Interviewer: The target is a bacterial DUF721 domain-containing protein: MIPAQQCADFALSELLKQQPLSEGKVQFAWVTSVGSAIARATSVSLRSDGTLLVRAVDEHWRLETIRCEPTIRKRLRQLLGTTVVKVIDVTR

The starting binder is: MSELLKQVIEIAEEIGKLYENGEKIEDKLAELIEILTKEFGTKEVKEKIKEYMEIYIKSFKKPKPSRNDFFFLVLGIGYNVIKDLENQ

Designer: All structures and binding outcomes here are computed predictions, not measurements.

Interviewer: The binder's Lys83, in helix 4, rests against target Gln5. What does Lys83Arg do?

Designer: The modelled interface improves, and this mutant becomes the incumbent, the base for further edits. Arginine hydrogen-bonds to the backbone of target Thr32, probably helped by its long reach and guanidinium group.

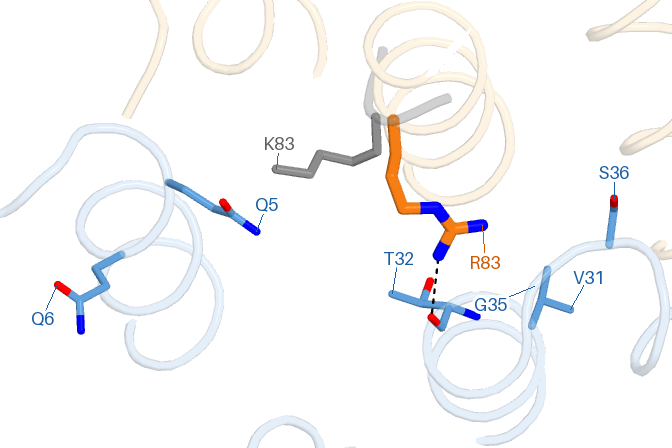
Lys83Arg near target Gln5 and Thr32, with the old side chain gray, the new one orange and target residues blue. Here and below, any dashes link polar atoms that lie close in one sampled model; some don't hold up in repeat predictions, and the text doesn't count them.

Interviewer: And Lys61Glu+Arg83His? Binder loop residue Lys61 bonds through its backbone to target Glu23, while Arg83 holds target Thr32.

Designer: The prediction is about level, so the incumbent stays. Neither new residue keeps a steady contact, but added packing on target Val31 and Phe28 may compensate.

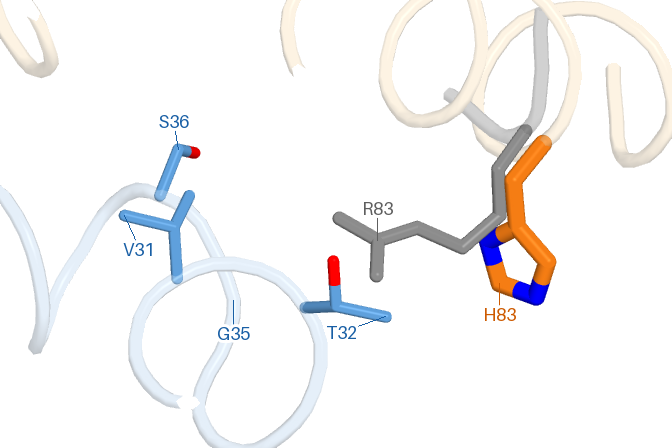
Arg83His near target Thr32.

Interviewer: Tyr52Val+Leu75Val changes a helix 3 residue touching target Val31 and Ser36, and a helix 4 residue touching target Phe28.

Designer: This mutant comes out far behind in the prediction. Val75 still meets Phe28, but Val52 loses contact, and binder Asn80 loses its bond to target Thr32. Valines probably underfill the interface, though neither edit is isolated.

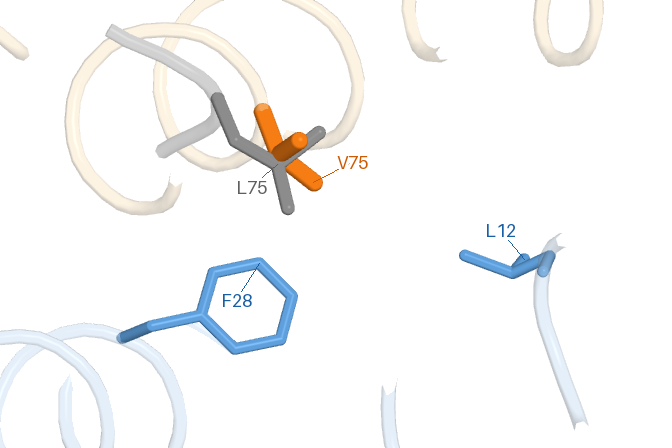
Leu75Val near target Leu12 and Phe28.

Interviewer: What about Asn80Val+Asp84Gln in helix 4? Asn80 hydrogen-bonds to target Thr32, and Asp84 grazes target Ser36.

Designer: The modelled interface deteriorates sharply. Neither replacement holds a contact, binder Arg83 releases Thr32, and some packing on target Phe28 and Gly24 disappears. Valine's side chain cannot hydrogen-bond, a plausible cause, but either edit could contribute.

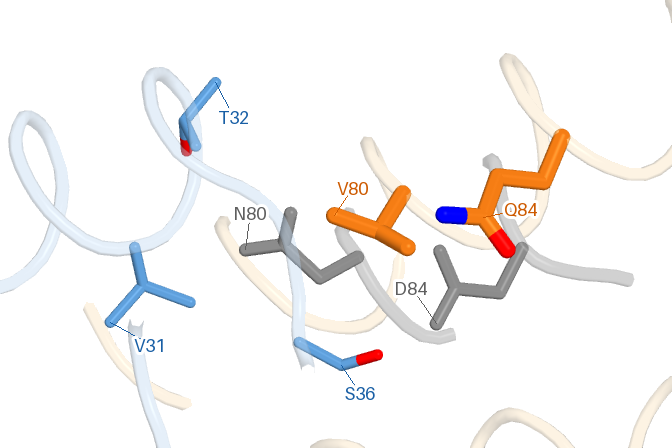
Asn80Val+Asp84Gln near target Thr32 and Ser36.

Interviewer: Binder Ser59, in helix 3, touches and hydrogen-bonds to target Gln27. How does Ser59Ala fare?

Designer: About the same, and it is not kept. Alanine still touches Gln27, suggesting that the hydroxyl's bond adds little.

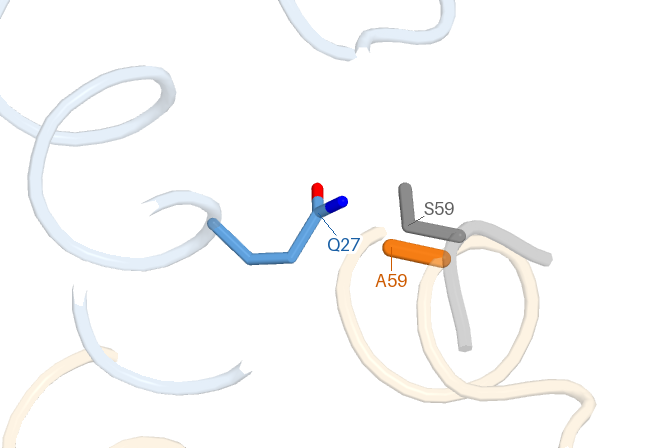
Ser59Ala beside target Gln27.

Interviewer: And Leu5Met+Phe60Ala? Leu5, in helix 1, has no stable target partner, while Phe60, in helix 3, lies against target Gly24.

Designer: The prediction hardly moves, so the incumbent stands. Neither new residue engages the target, but binder Lys61 gains a bond to the backbone of target Val44, perhaps offsetting the missing ring.

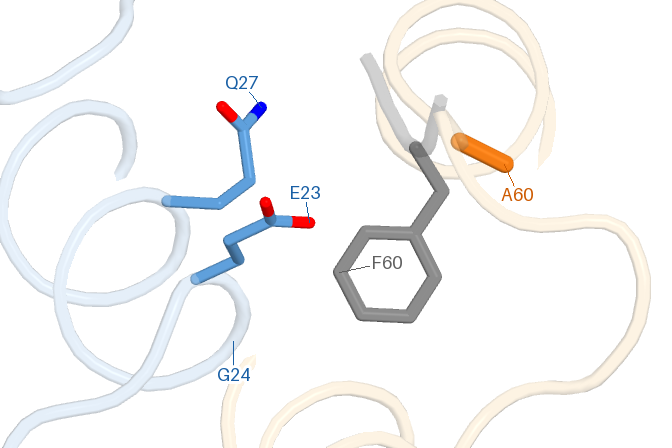
Phe60Ala near target Glu23 and Gly24.

Interviewer: What happens with Lys61His, where the binder's backbone bonds to target Glu23?

Designer: It roughly ties, and lysine stays. Histidine preserves the bond, presumably because it requires only the main chain.

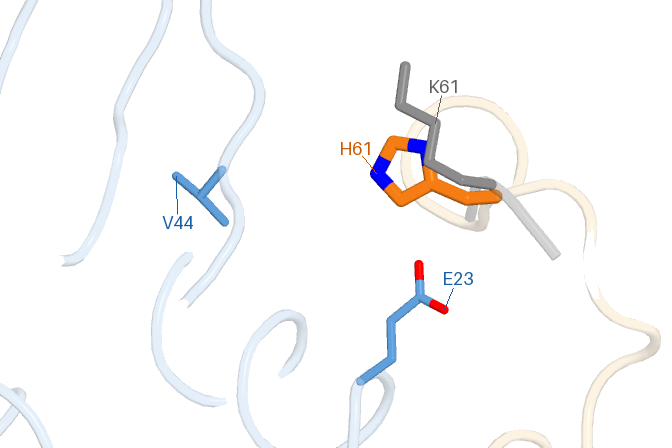
Lys61His near target Glu23 and Val44.

Interviewer: Ile9Val trims a helix 1 side chain that meets target Leu15.

Designer: The modelled interface is essentially unchanged, and isoleucine remains. Valine still reaches Leu15, so the extra carbon seems dispensable.

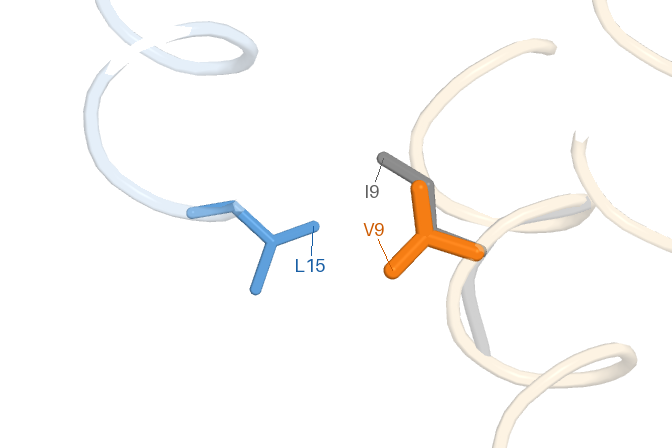
Ile9Val beside target Leu15.

Interviewer: How about Tyr56Lys+Leu75Arg? Tyr56, in helix 3, covers target Gln27, Phe28 and Val31, and Leu75 also touches Phe28.

Designer: It falls far behind in the prediction. No reliable arrangement of the complex emerges, so its contacts are unknown. Burying positive charges against this nonpolar patch is probably costly, though the edits cannot be judged separately.

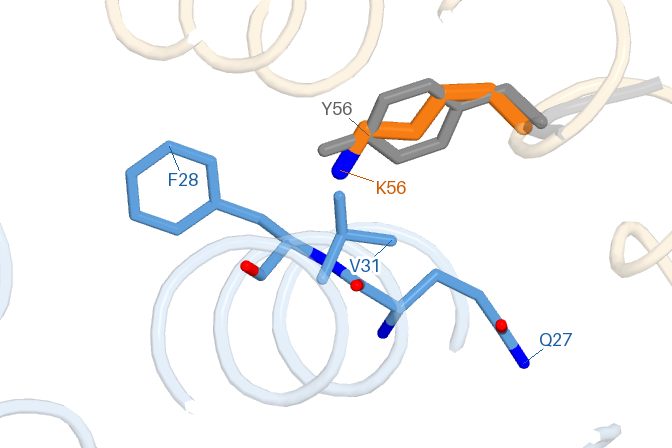
Tyr56Lys laid onto the earlier design's pose, near target Gln27, Phe28 and Val31.

Interviewer: And Lys61Glu+Asp69Asn? Lys61 has its backbone bond to target Glu23. Asp69, in helix 4, hydrogen-bonds to target Ser22 and the Gly24 backbone.

Designer: The modelled interface deteriorates greatly. Glu61 loses contact, and Asn69 keeps only the Gly24 bond. Lys61Glu also appears in an earlier, level mutant, which casts suspicion on Asp69Asn or the combination without isolating either.

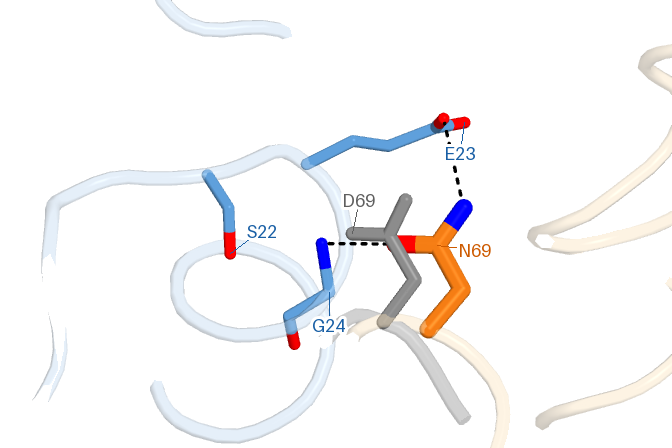
Asp69Asn near target Ser22, Glu23 and Gly24.

Interviewer: What does Arg83His do alone, given arginine's bond to the backbone of target Thr32?

Designer: It comes out about even, so arginine stays. Histidine bonds instead to target Gln6 and the Ala4 backbone. These alternative partners, along with added packing elsewhere, may make up the difference.

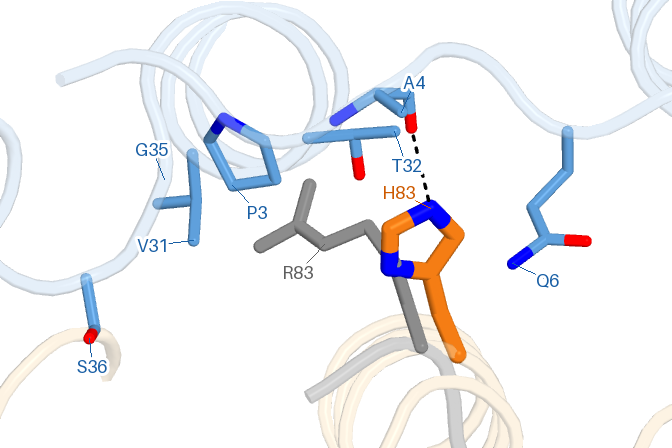
Arg83His near target Ala4, Gln6 and Thr32.

Interviewer: Tyr56Phe+Arg83Ile alters both the ring on target Gln27, Phe28 and Val31 and the side chain bonded to target Thr32.

Designer: There is little predicted change, and neither edit is adopted. Phe56 keeps Phe28 and Val31, while Ile83 only brushes Thr32. Binder Ile55 and Tyr79 gain packing, so gains and losses may cancel.

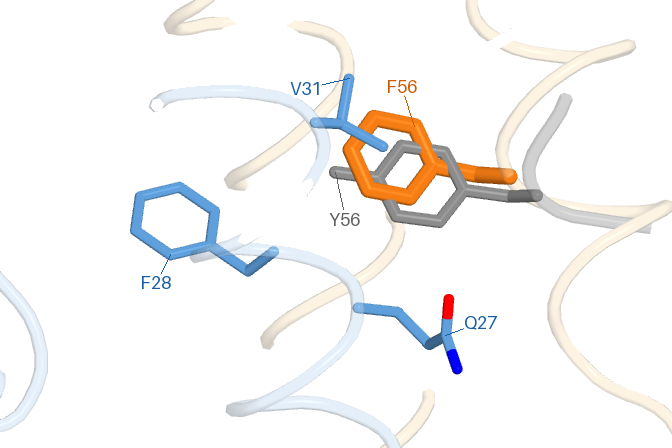
Tyr56Phe near target Gln27, Phe28 and Val31.

Interviewer: Binder Phe71, in helix 4, leans on target Leu15 and Gln19. What about Phe71Lys?

Designer: That mutant comes out behind in the prediction. Lysine hydrogen-bonds to Gln19 but leaves Leu15, and binder Asn68 loses its bond to target Ser22. The new polar contact apparently cannot repay those losses.

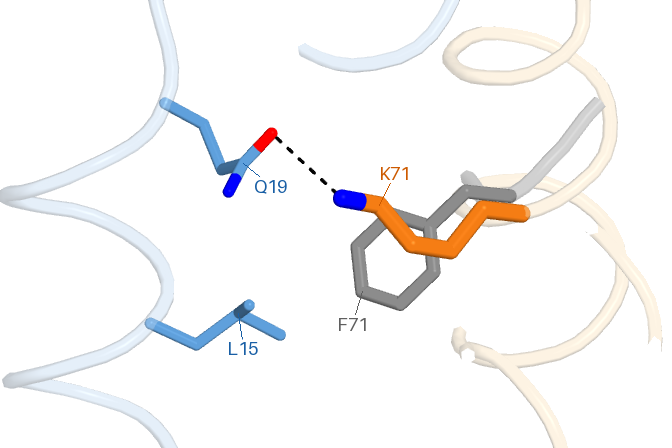
Phe71Lys near target Leu15 and Gln19.

Interviewer: Asp69Glu lengthens the acid that bonds to target Ser22 and Gly24. What follows?

Designer: The prediction stays about level, and aspartate is retained. Glutamate loses those bonds and sits near the like-charged target Glu23, while binder Leu75 gains contact with target Leu15. The contacts do not readily explain this tolerance.

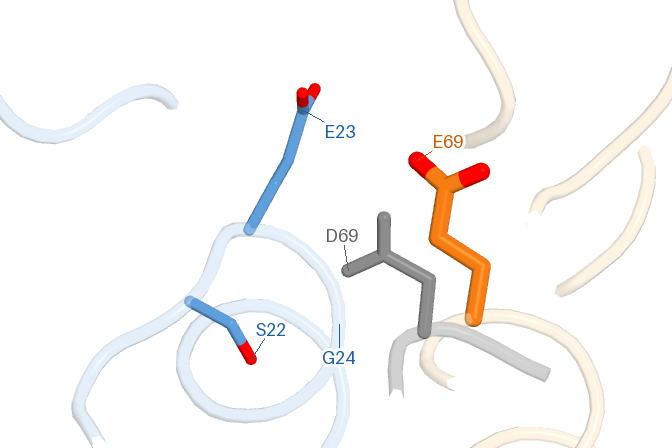
Asp69Glu near target Ser22, Glu23 and Gly24.

Interviewer: And Lys62Asn+Asn68Tyr? Loop residue Lys62 skims target Glu23. Asn68, in helix 4, touches target Pro20 and bonds to Ser22.

Designer: It roughly matches the incumbent, which stays. Tyr68 keeps Pro20 without the Ser22 bond, and Asn62 gains a backbone bond to Glu23, possibly an even trade.

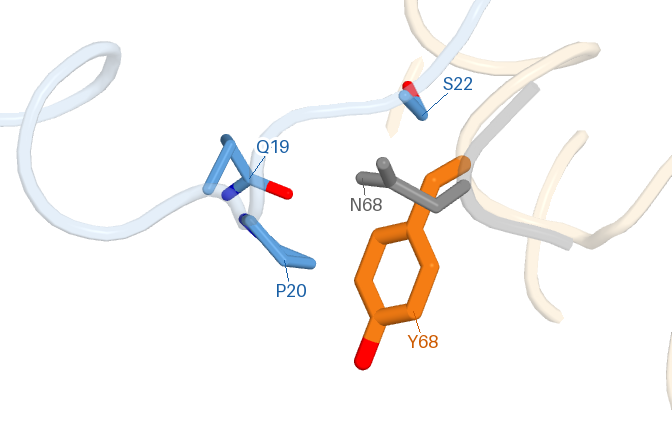
Asn68Tyr near target Pro20 and Ser22.

Interviewer: What about Tyr56Phe+Pro63Ile? Tyr56 contacts target Gln27, Phe28 and Val31, while Pro63, in the binder's loop, has no lasting contact.

Designer: This mutant comes out ahead in the prediction and becomes the incumbent. Phe56 keeps Phe28 and Val31, and Ile63 just grazes target Glu23. Binder Ile55 and Asn80 gain packing on target Val31 and Thr32, respectively. Dropping the hydroxyl may suit the nonpolar patch, and replacing proline may relax the loop, but neither edit earns the credit alone.

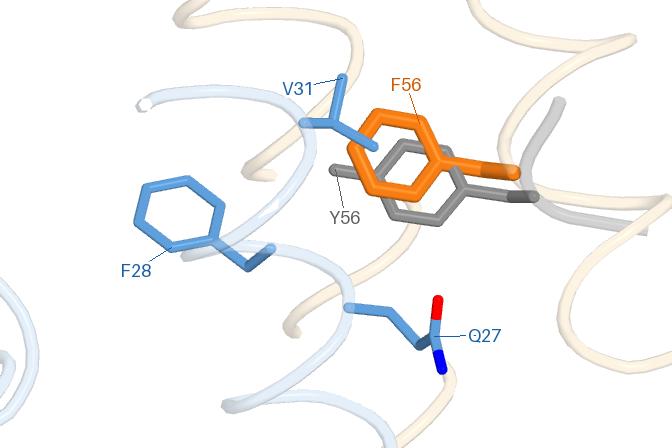
Tyr56Phe beside target Gln27, Phe28 and Val31.

Interviewer: Binder Ser59 still bonds to target Gln27. How does Ser59Ala fare in this background?

Designer: The modelled interface holds steady, and serine stays. Alanine again rests on Gln27, so a small side chain seems sufficient.

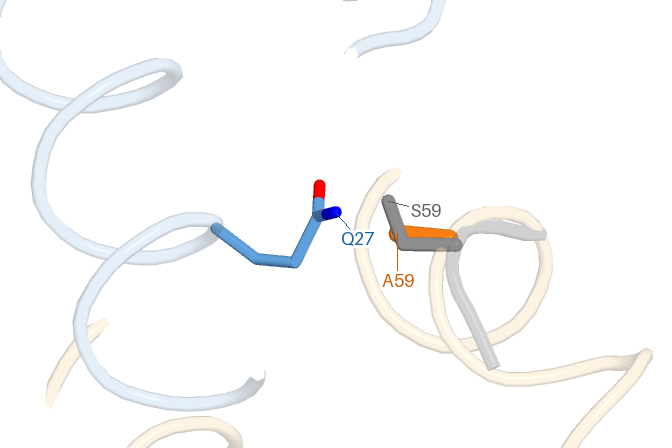
Ser59Ala near target Gln27.

Interviewer: And Ile49Ala, at a helix 3 position with no consistent target contact?

Designer: It makes no appreciable difference and is not kept. Alanine also lacks a partner, probably because the position lies outside the interface.

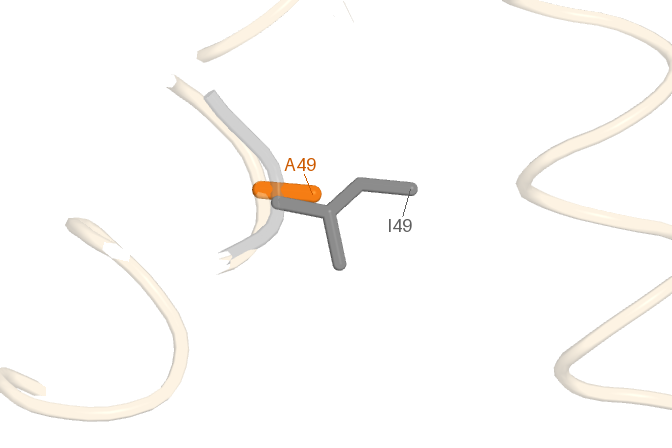
Ile49Ala, with no target residue close enough to be drawn.

Interviewer: Which design is best overall?

Designer: The one carrying Tyr56Phe+Pro63Ile+Lys83Arg, which comes out ahead of the start with a confidently predicted interface. Its sequence is: MSELLKQVIEIAEEIGKLYENGEKIEDKLAELIEILTKEFGTKEVKEKIKEYMEIFIKSFKKIKPSRNDFFFLVLGIGYNVIRDLENQ

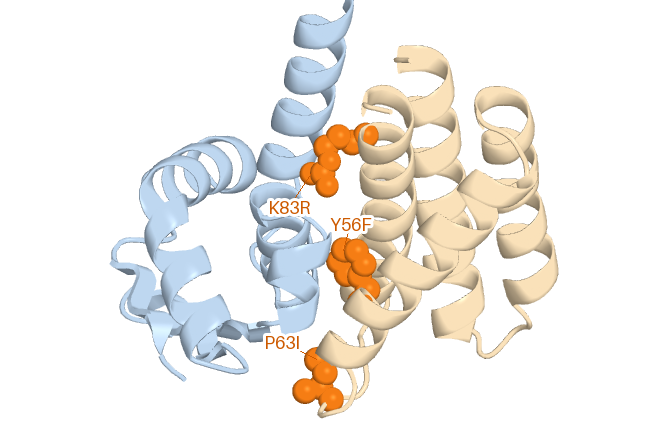
The whole final complex, with the target pale blue, the binder pale orange and side chains that differ from the start as orange spheres.

Interviewer: What does this target want from a binder?

Designer: The predictions favor a nonpolar face on helices 3 and 4. Binder Phe56, Phe72 and Leu75 surround target Phe28, while binder Tyr52 and Ile55 cover target Val31. Binder Phe71 and Tyr79 meet target Leu15 and Leu12, respectively. For binder positions 55, 72 and 79, the evidence is contacts alone.

Around that face, they favor hydrogen bonds to target Thr32 from binder Asn80 and Arg83, although histidine does about as well at 83. An acid seems preferable at binder position 69, and the unedited binder Glu51 forms a salt bridge with target Arg40. Binder positions 9, 49, 59 and 60 tolerate smaller side chains.

The predictions argue against lysine at binder position 71 and, from paired edits only, against positive charges at 56 and 75, shrinking 52 and 75, or replacing Asn80 and Asp84 with valine and glutamine.